# Swapping interface residues in an antibody Fv against a Syntrophothermus protein

The target was a putative Se/S carrier protein-like domain-containing protein from Syntrophothermus, or possibly one domain of it.

Target sequence: MEEVDWYVLFPNHHEGLRLYRKLQVHGISCTIAPTPRAVSCCCGISLVVPAEAVDEVKAVAETVQVKVEGIVPVAKRKQWKYRSS

Starting Fv: VH: EVQLQESGPSLVKPSQTLSLTCSVTGDLISKNNWSWIRKFPGNKLEYMGYIDKDGDTDYHPSLKSRISITRDTSKNQYYLQLNSVTTEDTATYYCARRGIMYWGQGTSVTVSS VL: DIVLTQSPATLSVTPGDSVSLSCRASQSVGKALHWYQQKSHESPRLLIKYVNQRVSGIPSRFSGSGSGTDFTLSINSVETEDFGMYFCQQLKNDILTFGGGTKLEIK

Predicted complex (target, then binder):
């Protein structure tokens, strides 16, 4: 994909895992990932979600009352092959 | 373009097992969550269960004793088995992608002697 | 189980009318409420997810509102292609349930 990944940030891993399980029930694709160093959240676990699912994730988190510190875009490493010229 | 197509018998006798296949093109079943839903005569809809991207399943409690959802990632298909059917299981059966967000074509199944 | 009660069961209208379809839940579902349309001989189509998030490709005349136990699907200026069945569905808990439907028919 895509120029950014969207990271859902949590105050602790319990909230992160709880939302992860609910997102699976809702059919929302997400991946558990280490929180990027560029983000100052104290919890080391985040969820990566597709851009098109961000509003869905917000609705689920509100419904199940999971604390979310933020949902932020983080630059995805582009594979760019330079020819030596 | 993702497409879901249900297939299987249109007529099943009471006490037998109903077996249906959902064939998926345009997406990999290993990368999404997939469900079965049925619509009874009279327009009542019932969620039956799902299989997730890791192969784990969850079923509606009323069906849990007789339902099985499985998959074959090499064929890009997932399956419904419903044991010990009765005439009450007569319905149109749908497979669905992203849980229950995007539905297949549906296949009509009649349970009759 | 969370019971969803849709009203009215049938709604007869003339193209161009604006309508509201009601869905009431037996307990709070927060915002975990979807709306589907099913026309004759077609599969259900997701219109609105999570109360008010219109799915890509759905005309702007469709909108949703509500929270908790009371939800509304609104169709501003019904078109002839809009006639059919409308279902609400909740995802609050592991036992997903559907409403009984509202039939939107031509008067």
């Amino acid at each position: 994909m895509e120029e950014v990944d969207w990271y859902v940030l949590f105050p602790n891993h319990h909230e992160g895992l709880r939302l992860y399980r609910k997102l699976q029930v809702h059919g929302i694709s997400c991946t558990i990932a280490p929180t990027p160093r560029a983000v100052s959240c104290c919890c080391g676990i985040s969820l990566v979600v597709p851009a098109e699912a961000v509003d869905e994730v917000k609705a689920v988190a509100e419904t199940v009352q999971v604390k979310v510190e933020g949902i932020v875009p983080v630059a995805k490493r582009k594979q760019w092959k330079y020819r030596s010229s | 373009e993702v497409q879901l197509q249900e297939s299987g018998p249109s007529l099943v006798k009471p006490s037998q097992t109903l077996s249906l296949t959902c064939s998926v093109t345009g997406d990999l079943i290993s990368k999404n969550n997939w469900s079965w839903i049925r619509k009874f005569p009279g327009n009542k809809l019932e969620y039956m269960g799902y299989i997730d991207k890791d192969g784990d399943t969850d079923y509606h409690p009323s069906l849990k004793s007789r339902i099985s959802i499985t998959r074959d990632t090499s064929k890009n298909q997932y399956y419904l088995q419903l044991n010990s059917v009765t005439t009450e299981d007569t319905a149109t059966y749908y497979c669905a992608r992203r849980g229950i967000m995007y539905w297949g074509q549906g296949t009509s199944v009649t349970v009759s002697s | 189980d969370i019971v969803l009660t849709q009203s009215p069961a049938t709604l007869s209208v003339t193209p161009g009318d604006s309508v509201s379809l009601s869905c009431r839940a037996s307990q709070s579902v927060g915002k975990a409420l979807h709306w589907y349309q099913q026309k004759s001989h077609e599969s259900p189509r997701l219109l609105i997810k999570y109360v008010n998030q219109r799915v890509s490709g759905i005309p702007s005349r469709f909108s949703g509102s509500g929270s908790g136990t009371d939800f509304t699907l609104s169709i501003n200026s019904v078109e002839t292609e809009d006639f059919g069945m409308y279902f609400c569905q909740q995802l609050k808990n592991d036992i997903l349930t559907f409403g009984g439907g509202t039939k939107l028919e031509i008067k």

The site was mostly helical, spanning target Tyr20 to Ile28 and Asp55 to Val64. The heavy chain (HC) mainly faced the first stretch, while the light chain (LC) covered target His26 and the second, more acidic one. Numbering is sequential along each chain.

All structures and binding effects came from computer modelling, and none was measured. Each candidate was compared with the parent sequence, meaning the best design up to that point.

## LC Gln53Met and LC Asn93Glu

LC Gln53, in CDR-L2, lay against target Asp55 and hydrogen bonded to its backbone. LC Asn93, in CDR-L3, had no lasting contact. When both swaps entered the parent sequence, predicted binding improved, and they were carried forward.

LC Met53 gave up the hydrogen bond but touched both target Asp55 and Glu56, while LC Glu93 stayed free. Elsewhere, LC Ala32 met target Thr63, and the HC lost contacts with target Gly27 and Glu56. Broader packing by methionine may have helped, though neither swap was tested alone.

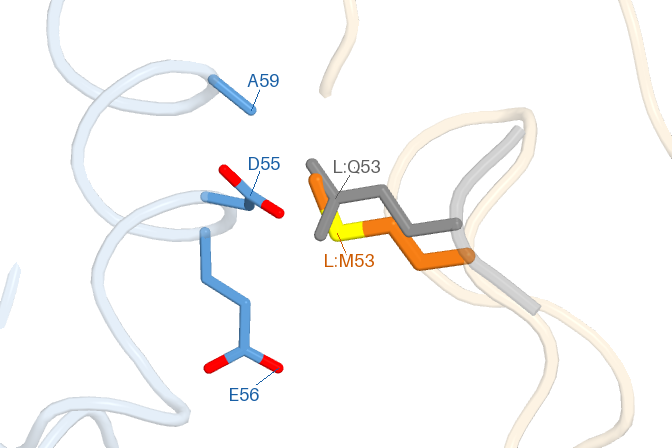
LC Gln53Met near target Asp55, Glu56 and Ala59, with the old side chain gray, the new one orange and target residues blue. Here and below, any dashes link polar atoms that lie close in one sampled model; some don't hold up in repeat predictions, and the text doesn't count them.

## LC Tyr50Asp

LC Tyr50, in CDR-L2, hydrogen bonded to target His26 and nestled among His26, Glu56, Ala59 and Val60. The swap to aspartate severely undermined the modelled interaction.

No reliable binding arrangement emerged. Losing the ring probably emptied that space, and a negative charge near target Glu56 may have added repulsion.

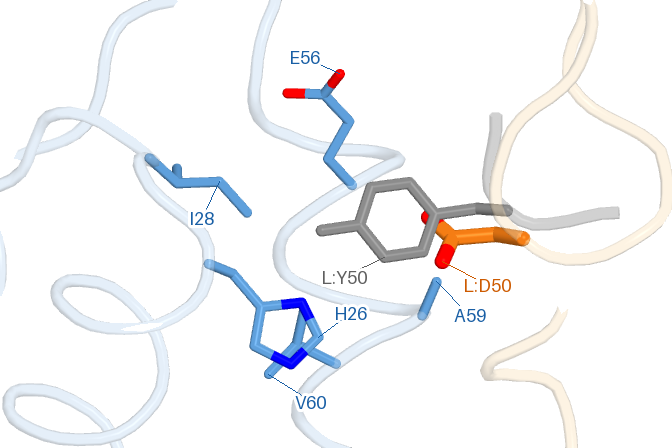
LC Tyr50Asp laid onto the parent's pose, with target His26, Glu56, Ala59 and Val60.

## LC Ala32Gln and LC Tyr50Ser

LC Ala32, in CDR-L1, rested against target Thr63, and LC Tyr50 bridged target His26 and the acidic helix. Computed affinity after these swaps stood far below that of the parent sequence.

The Fv could not be placed with confidence. Serine kept a hydroxyl but presumably lacked tyrosine's reach, and glutamine may have crowded its neighbours.

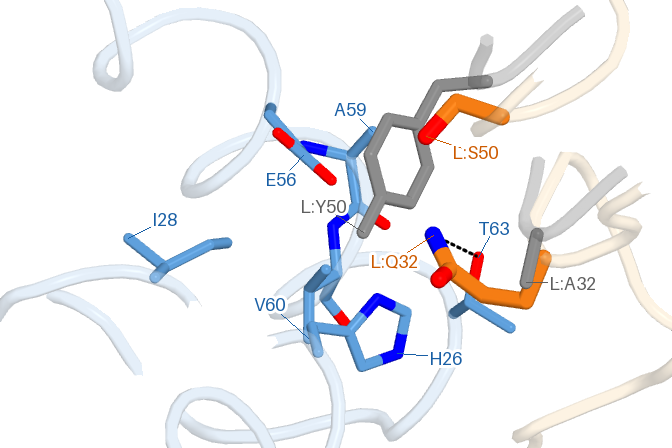
LC Ala32Gln and LC Tyr50Ser with target His26, Glu56, Val60 and Thr63.

## HC Asn32Tyr and HC Asn33Phe

In CDR-H1, HC Asn32 made no stable contact and HC Asn33 only grazed target Gln24 and Val25. With both swapped, predicted binding improved over the parent sequence, and this candidate replaced it.

HC Phe33 settled against target Gln24 and Val25, HC Tyr32 stayed off the target, and LC Lys49 stopped packing against target Glu56. Covering a nonpolar valine with a ring was a plausible source of the gain, but the credit belonged to the pair.

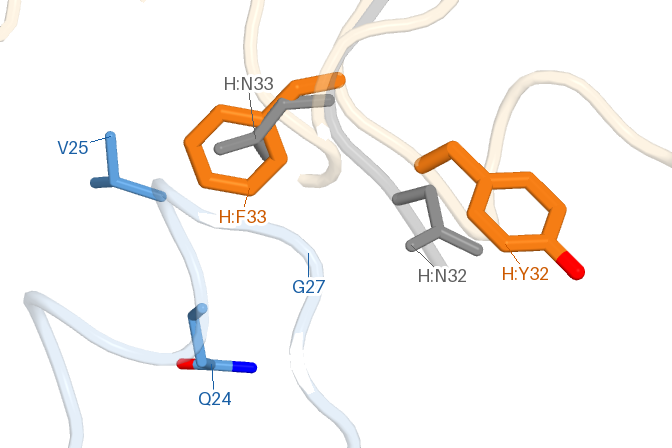
HC Asn32Tyr and HC Asn33Phe with target Gln24, Val25 and Gly27.

## LC Gly30Thr and LC Asp94Trp

LC Gly30, in CDR-L1, brushed target Thr63. LC Asp94, in CDR-L3, formed a salt bridge with target Lys22 and touched Val25. The double variant was predicted to lose much of its affinity.

It gave no trustworthy complex. The lost charge pair, tryptophan's bulk or a loop that needed glycine's flexibility could each have been responsible.

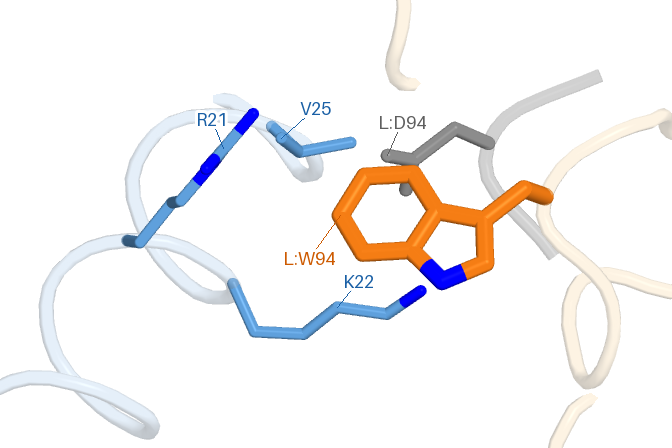
LC Asp94Trp with target Arg21, Lys22 and Val25.

## HC Phe33Ala and LC Tyr50His

HC Phe33 covered target Gln24 and Val25, while LC Tyr50 reached from target His26 to Val60. When these swaps were introduced, modelled binding weakened sharply.

HC Ala33 no longer held the target. LC His50 still touched target His26, Glu56 and Ala59, but missed Val60 and hydrogen bonded to Glu56 instead of His26. LC Ala32 lost target Thr63, although LC Lys49 regained its packing. Both replacements were probably too small to preserve the original fit.

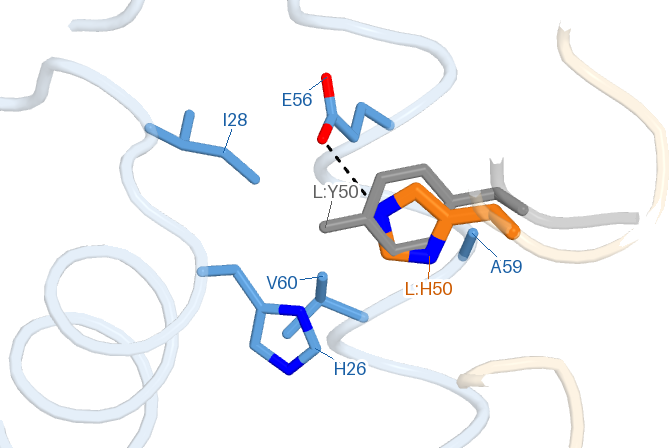
LC Tyr50His with target His26, Glu56, Ala59 and Val60.

## LC Ala32Tyr

LC Ala32 sat against target Thr63 and hydrogen bonded to it through its own backbone. With tyrosine there, the computed interaction was badly undermined.

No convincing pose was found. This single swap suggested that the position had too little room for an aromatic ring.

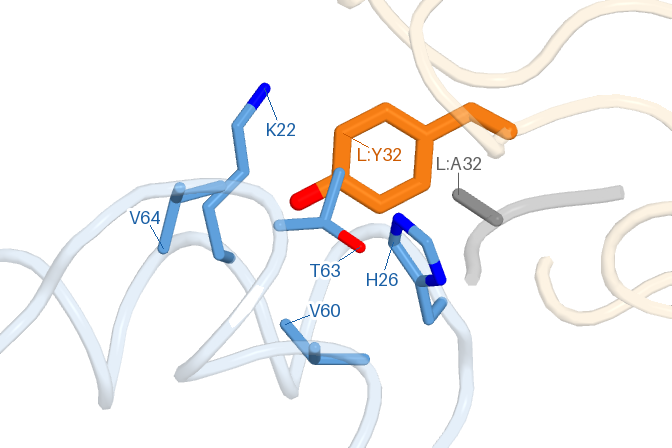
LC Ala32Tyr with target Lys22, His26, Val60, Thr63 and Val64.

## HC Thr57Ala

HC Thr57, in CDR-H2, had no persistent target contact. Predicted affinity after the swap stood about level with that of the parent sequence, which was retained.

Alanine made no contact either, so the position likely lay too far away to matter.

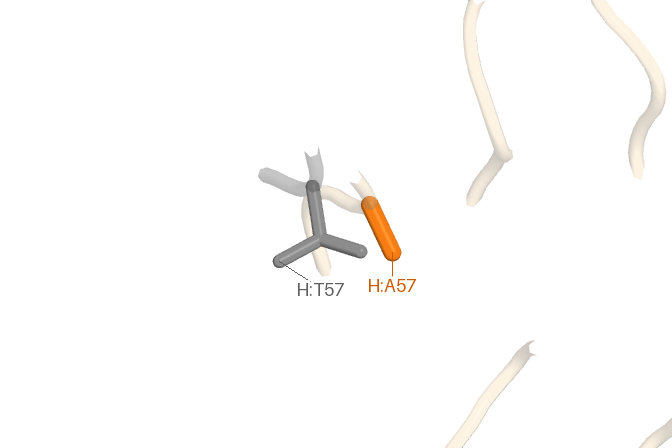
HC Thr57Ala, with no target residue close enough to draw.

## LC Leu91Asn

LC Leu91, in CDR-L3, leaned on target His26 and hydrogen bonded to it through the LC backbone. With asparagine, computed binding improved over the parent sequence, and the swap was kept.

LC Asn91 preserved both contacts and added a side-chain hydrogen bond to target His26. LC Lys49 packed against target Glu56 again, while LC Ala32 loosened from target Thr63. The histidine, which can donate or accept hydrogen bonds, apparently suited a polar partner here.

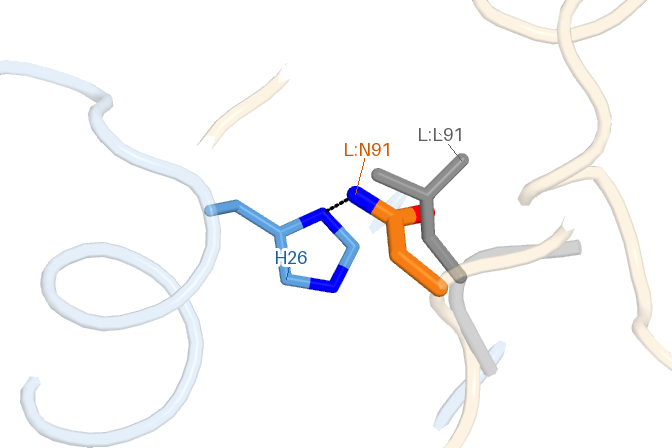
LC Leu91Asn with target His26.

## HC Arg98Asn and LC Ala32Thr

HC Arg98, in CDR-H3, lay against target Val25 and hydrogen bonded to its backbone. LC Ala32 by then only skimmed target His26 and Thr63. This variant was expected to keep roughly the parent's affinity and was not adopted.

HC Asn98 kept the hydrogen bond without the packing, and LC Thr32 fitted against target His26, Val60 and Thr63. The LC Lys92 backbone also bonded to target Lys22, and LC Asp94 touched target Val25. These extra contacts brought no clear benefit, perhaps because gains and losses cancelled.

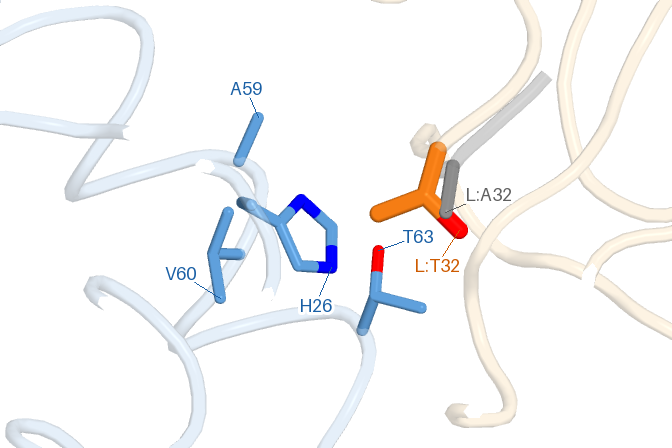
LC Ala32Thr with target His26, Ala59, Val60 and Thr63.

## HC Phe33Leu

HC Phe33 lay across target Gln24 and Val25. When leucine was introduced, predicted binding was essentially unchanged, so phenylalanine stayed.

HC Leu33 touched only target Val25, suggesting that nonpolar cover for the valine mattered more than aromaticity or reaching Gln24.

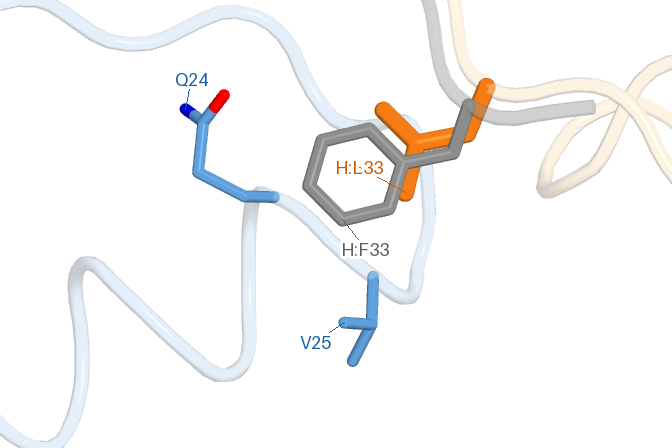
HC Phe33Leu with target Gln24 and Val25.

## HC Leu28Ser and HC Arg98Asn

HC Leu28, in CDR-H1, had no regular target contact, while HC Arg98 held target Val25. The modelled interaction was largely undisturbed by these swaps, and neither was carried forward.

HC Ser28 stayed clear of the target, and HC Asn98 again bonded to the target Val25 backbone. The extra LC Lys92 and LC Asp94 contacts reappeared, pointing to HC Arg98Asn as their likely source. Arginine's charge seemed dispensable.

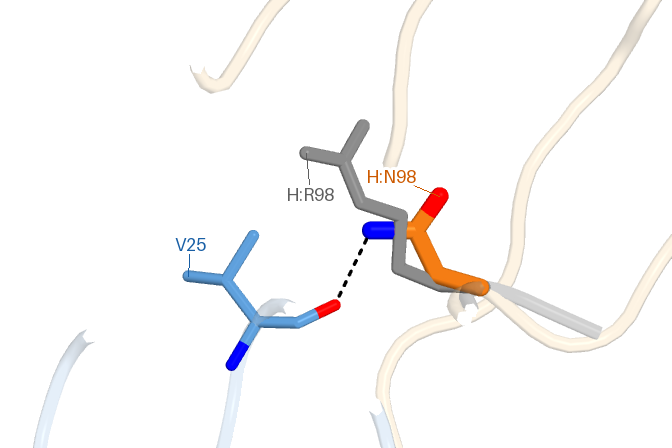
HC Arg98Asn with target Val25.

## HC Phe33Leu and LC Tyr50Leu

HC Phe33 touched target Gln24 and Val25, and LC Tyr50 engaged target His26, Glu56, Ala59 and Val60. With leucine at both positions, computed affinity stood far below that of the parent sequence.

No dependable pose resulted. Since HC Phe33Leu alone had been neutral, LC Tyr50Leu was the likely cause, removing both the flat ring and its hydroxyl.

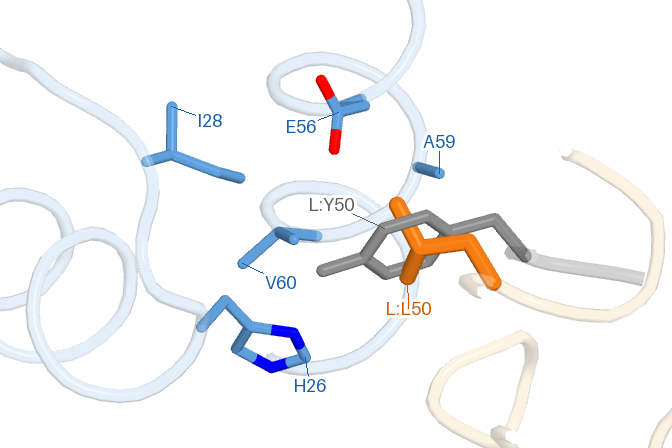
LC Tyr50Leu with target His26, Glu56, Ala59 and Val60.

## LC Tyr50Ile

LC Tyr50 supplied a hydrogen bond to target His26 and broad contact with the acidic helix. With isoleucine, predicted binding deteriorated steeply versus the parent sequence.

The Fv's placement became uncertain. Hydrophobicity alone appeared insufficient, as a short, branched side chain could not copy tyrosine's shape or hydrogen bonding.

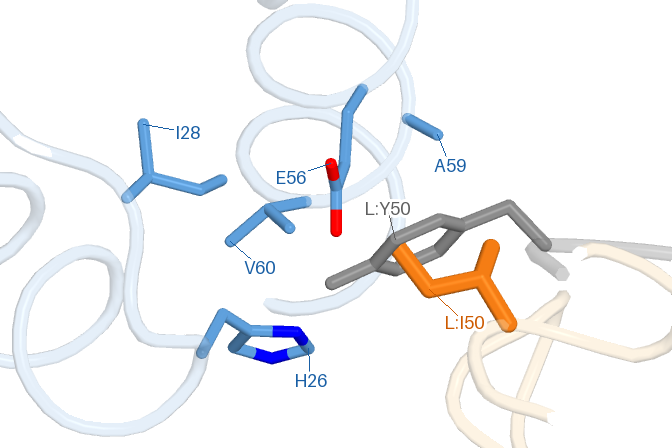
LC Tyr50Ile with target His26, Ile28, Glu56, Ala59 and Val60.

## HC Arg98Phe and LC Ala32Gln

HC Arg98 bonded to the target Val25 backbone, and LC Ala32 lightly touched target His26 and Thr63. This variant was predicted to lose a great deal of affinity.

It yielded no well-defined complex. Phenylalanine's side chain could not make that hydrogen bond, and glutamine may have been too long, but their effects could not be separated.

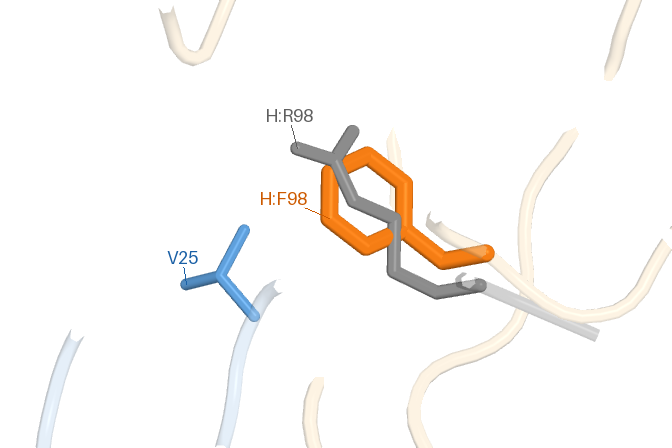
HC Arg98Phe laid onto the parent's pose, with target Val25.

## LC Ile95Leu

LC Ile95, in CDR-L3, made no sustained target contact. When leucine took its place, modelled binding was essentially unchanged, and the parent sequence stood.

LC Leu95 also stayed off the target, as seemed natural for a conservative swap outside the contact surface.

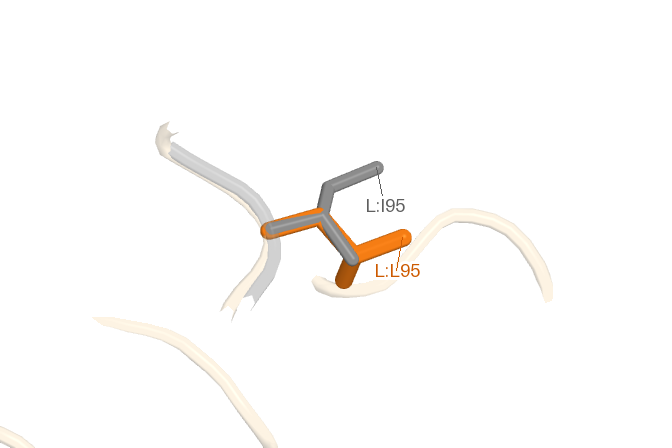
LC Ile95Leu, with no target residue near enough to show.

## The best design and what the predictions favored

The best design carried HC Asn32Tyr, HC Asn33Phe, LC Gln53Met, LC Leu91Asn and LC Asn93Glu. Its predicted binding was far better than that of the starting Fv, and its interface was modelled with confidence.

Final Fv: VH: EVQLQESGPSLVKPSQTLSLTCSVTGDLISKYFWSWIRKFPGNKLEYMGYIDKDGDTDYHPSLKSRISITRDTSKNQYYLQLNSVTTEDTATYYCARRGIMYWGQGTSVTVSS VL: DIVLTQSPATLSVTPGDSVSLSCRASQSVGKALHWYQQKSHESPRLLIKYVNMRVSGIPSRFSGSGSGTDFTLSINSVETEDFGMYFCQQNKEDILTFGGGTKLEIK

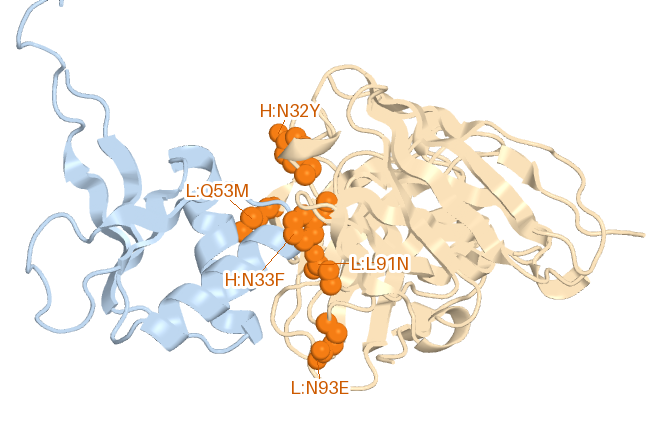
The final complex, with the target pale blue, the Fv pale orange and side chains that differ from the start as orange spheres.

Above all, the predictions favored tyrosine at LC 50, bonding to target His26 while covering Glu56, Ala59 and Val60. They preferred asparagine to leucine at LC 91 as another partner for that histidine. Target Val25 suited a sizeable nonpolar residue at HC 33, either phenylalanine or leucine, and its backbone suited a hydrogen bond donor at HC 98, either arginine or asparagine.

Complementary charges surrounded this core, with LC Lys31 facing target Glu62, framework LC Lys49 facing target Glu56, and LC Asp94 facing target Arg21 and Lys22. LC Met53 added packing against target Asp55 and Glu56, as did LC Lys92 against target Thr63. None of these outer positions was tested alone.

The predictions argued against replacing LC Tyr50 or putting a large residue at LC 32, where alanine and threonine fitted. On weaker evidence from paired swaps, they also disfavored alanine at HC 33, phenylalanine at HC 98, and LC Gly30Thr combined with LC Asp94Trp.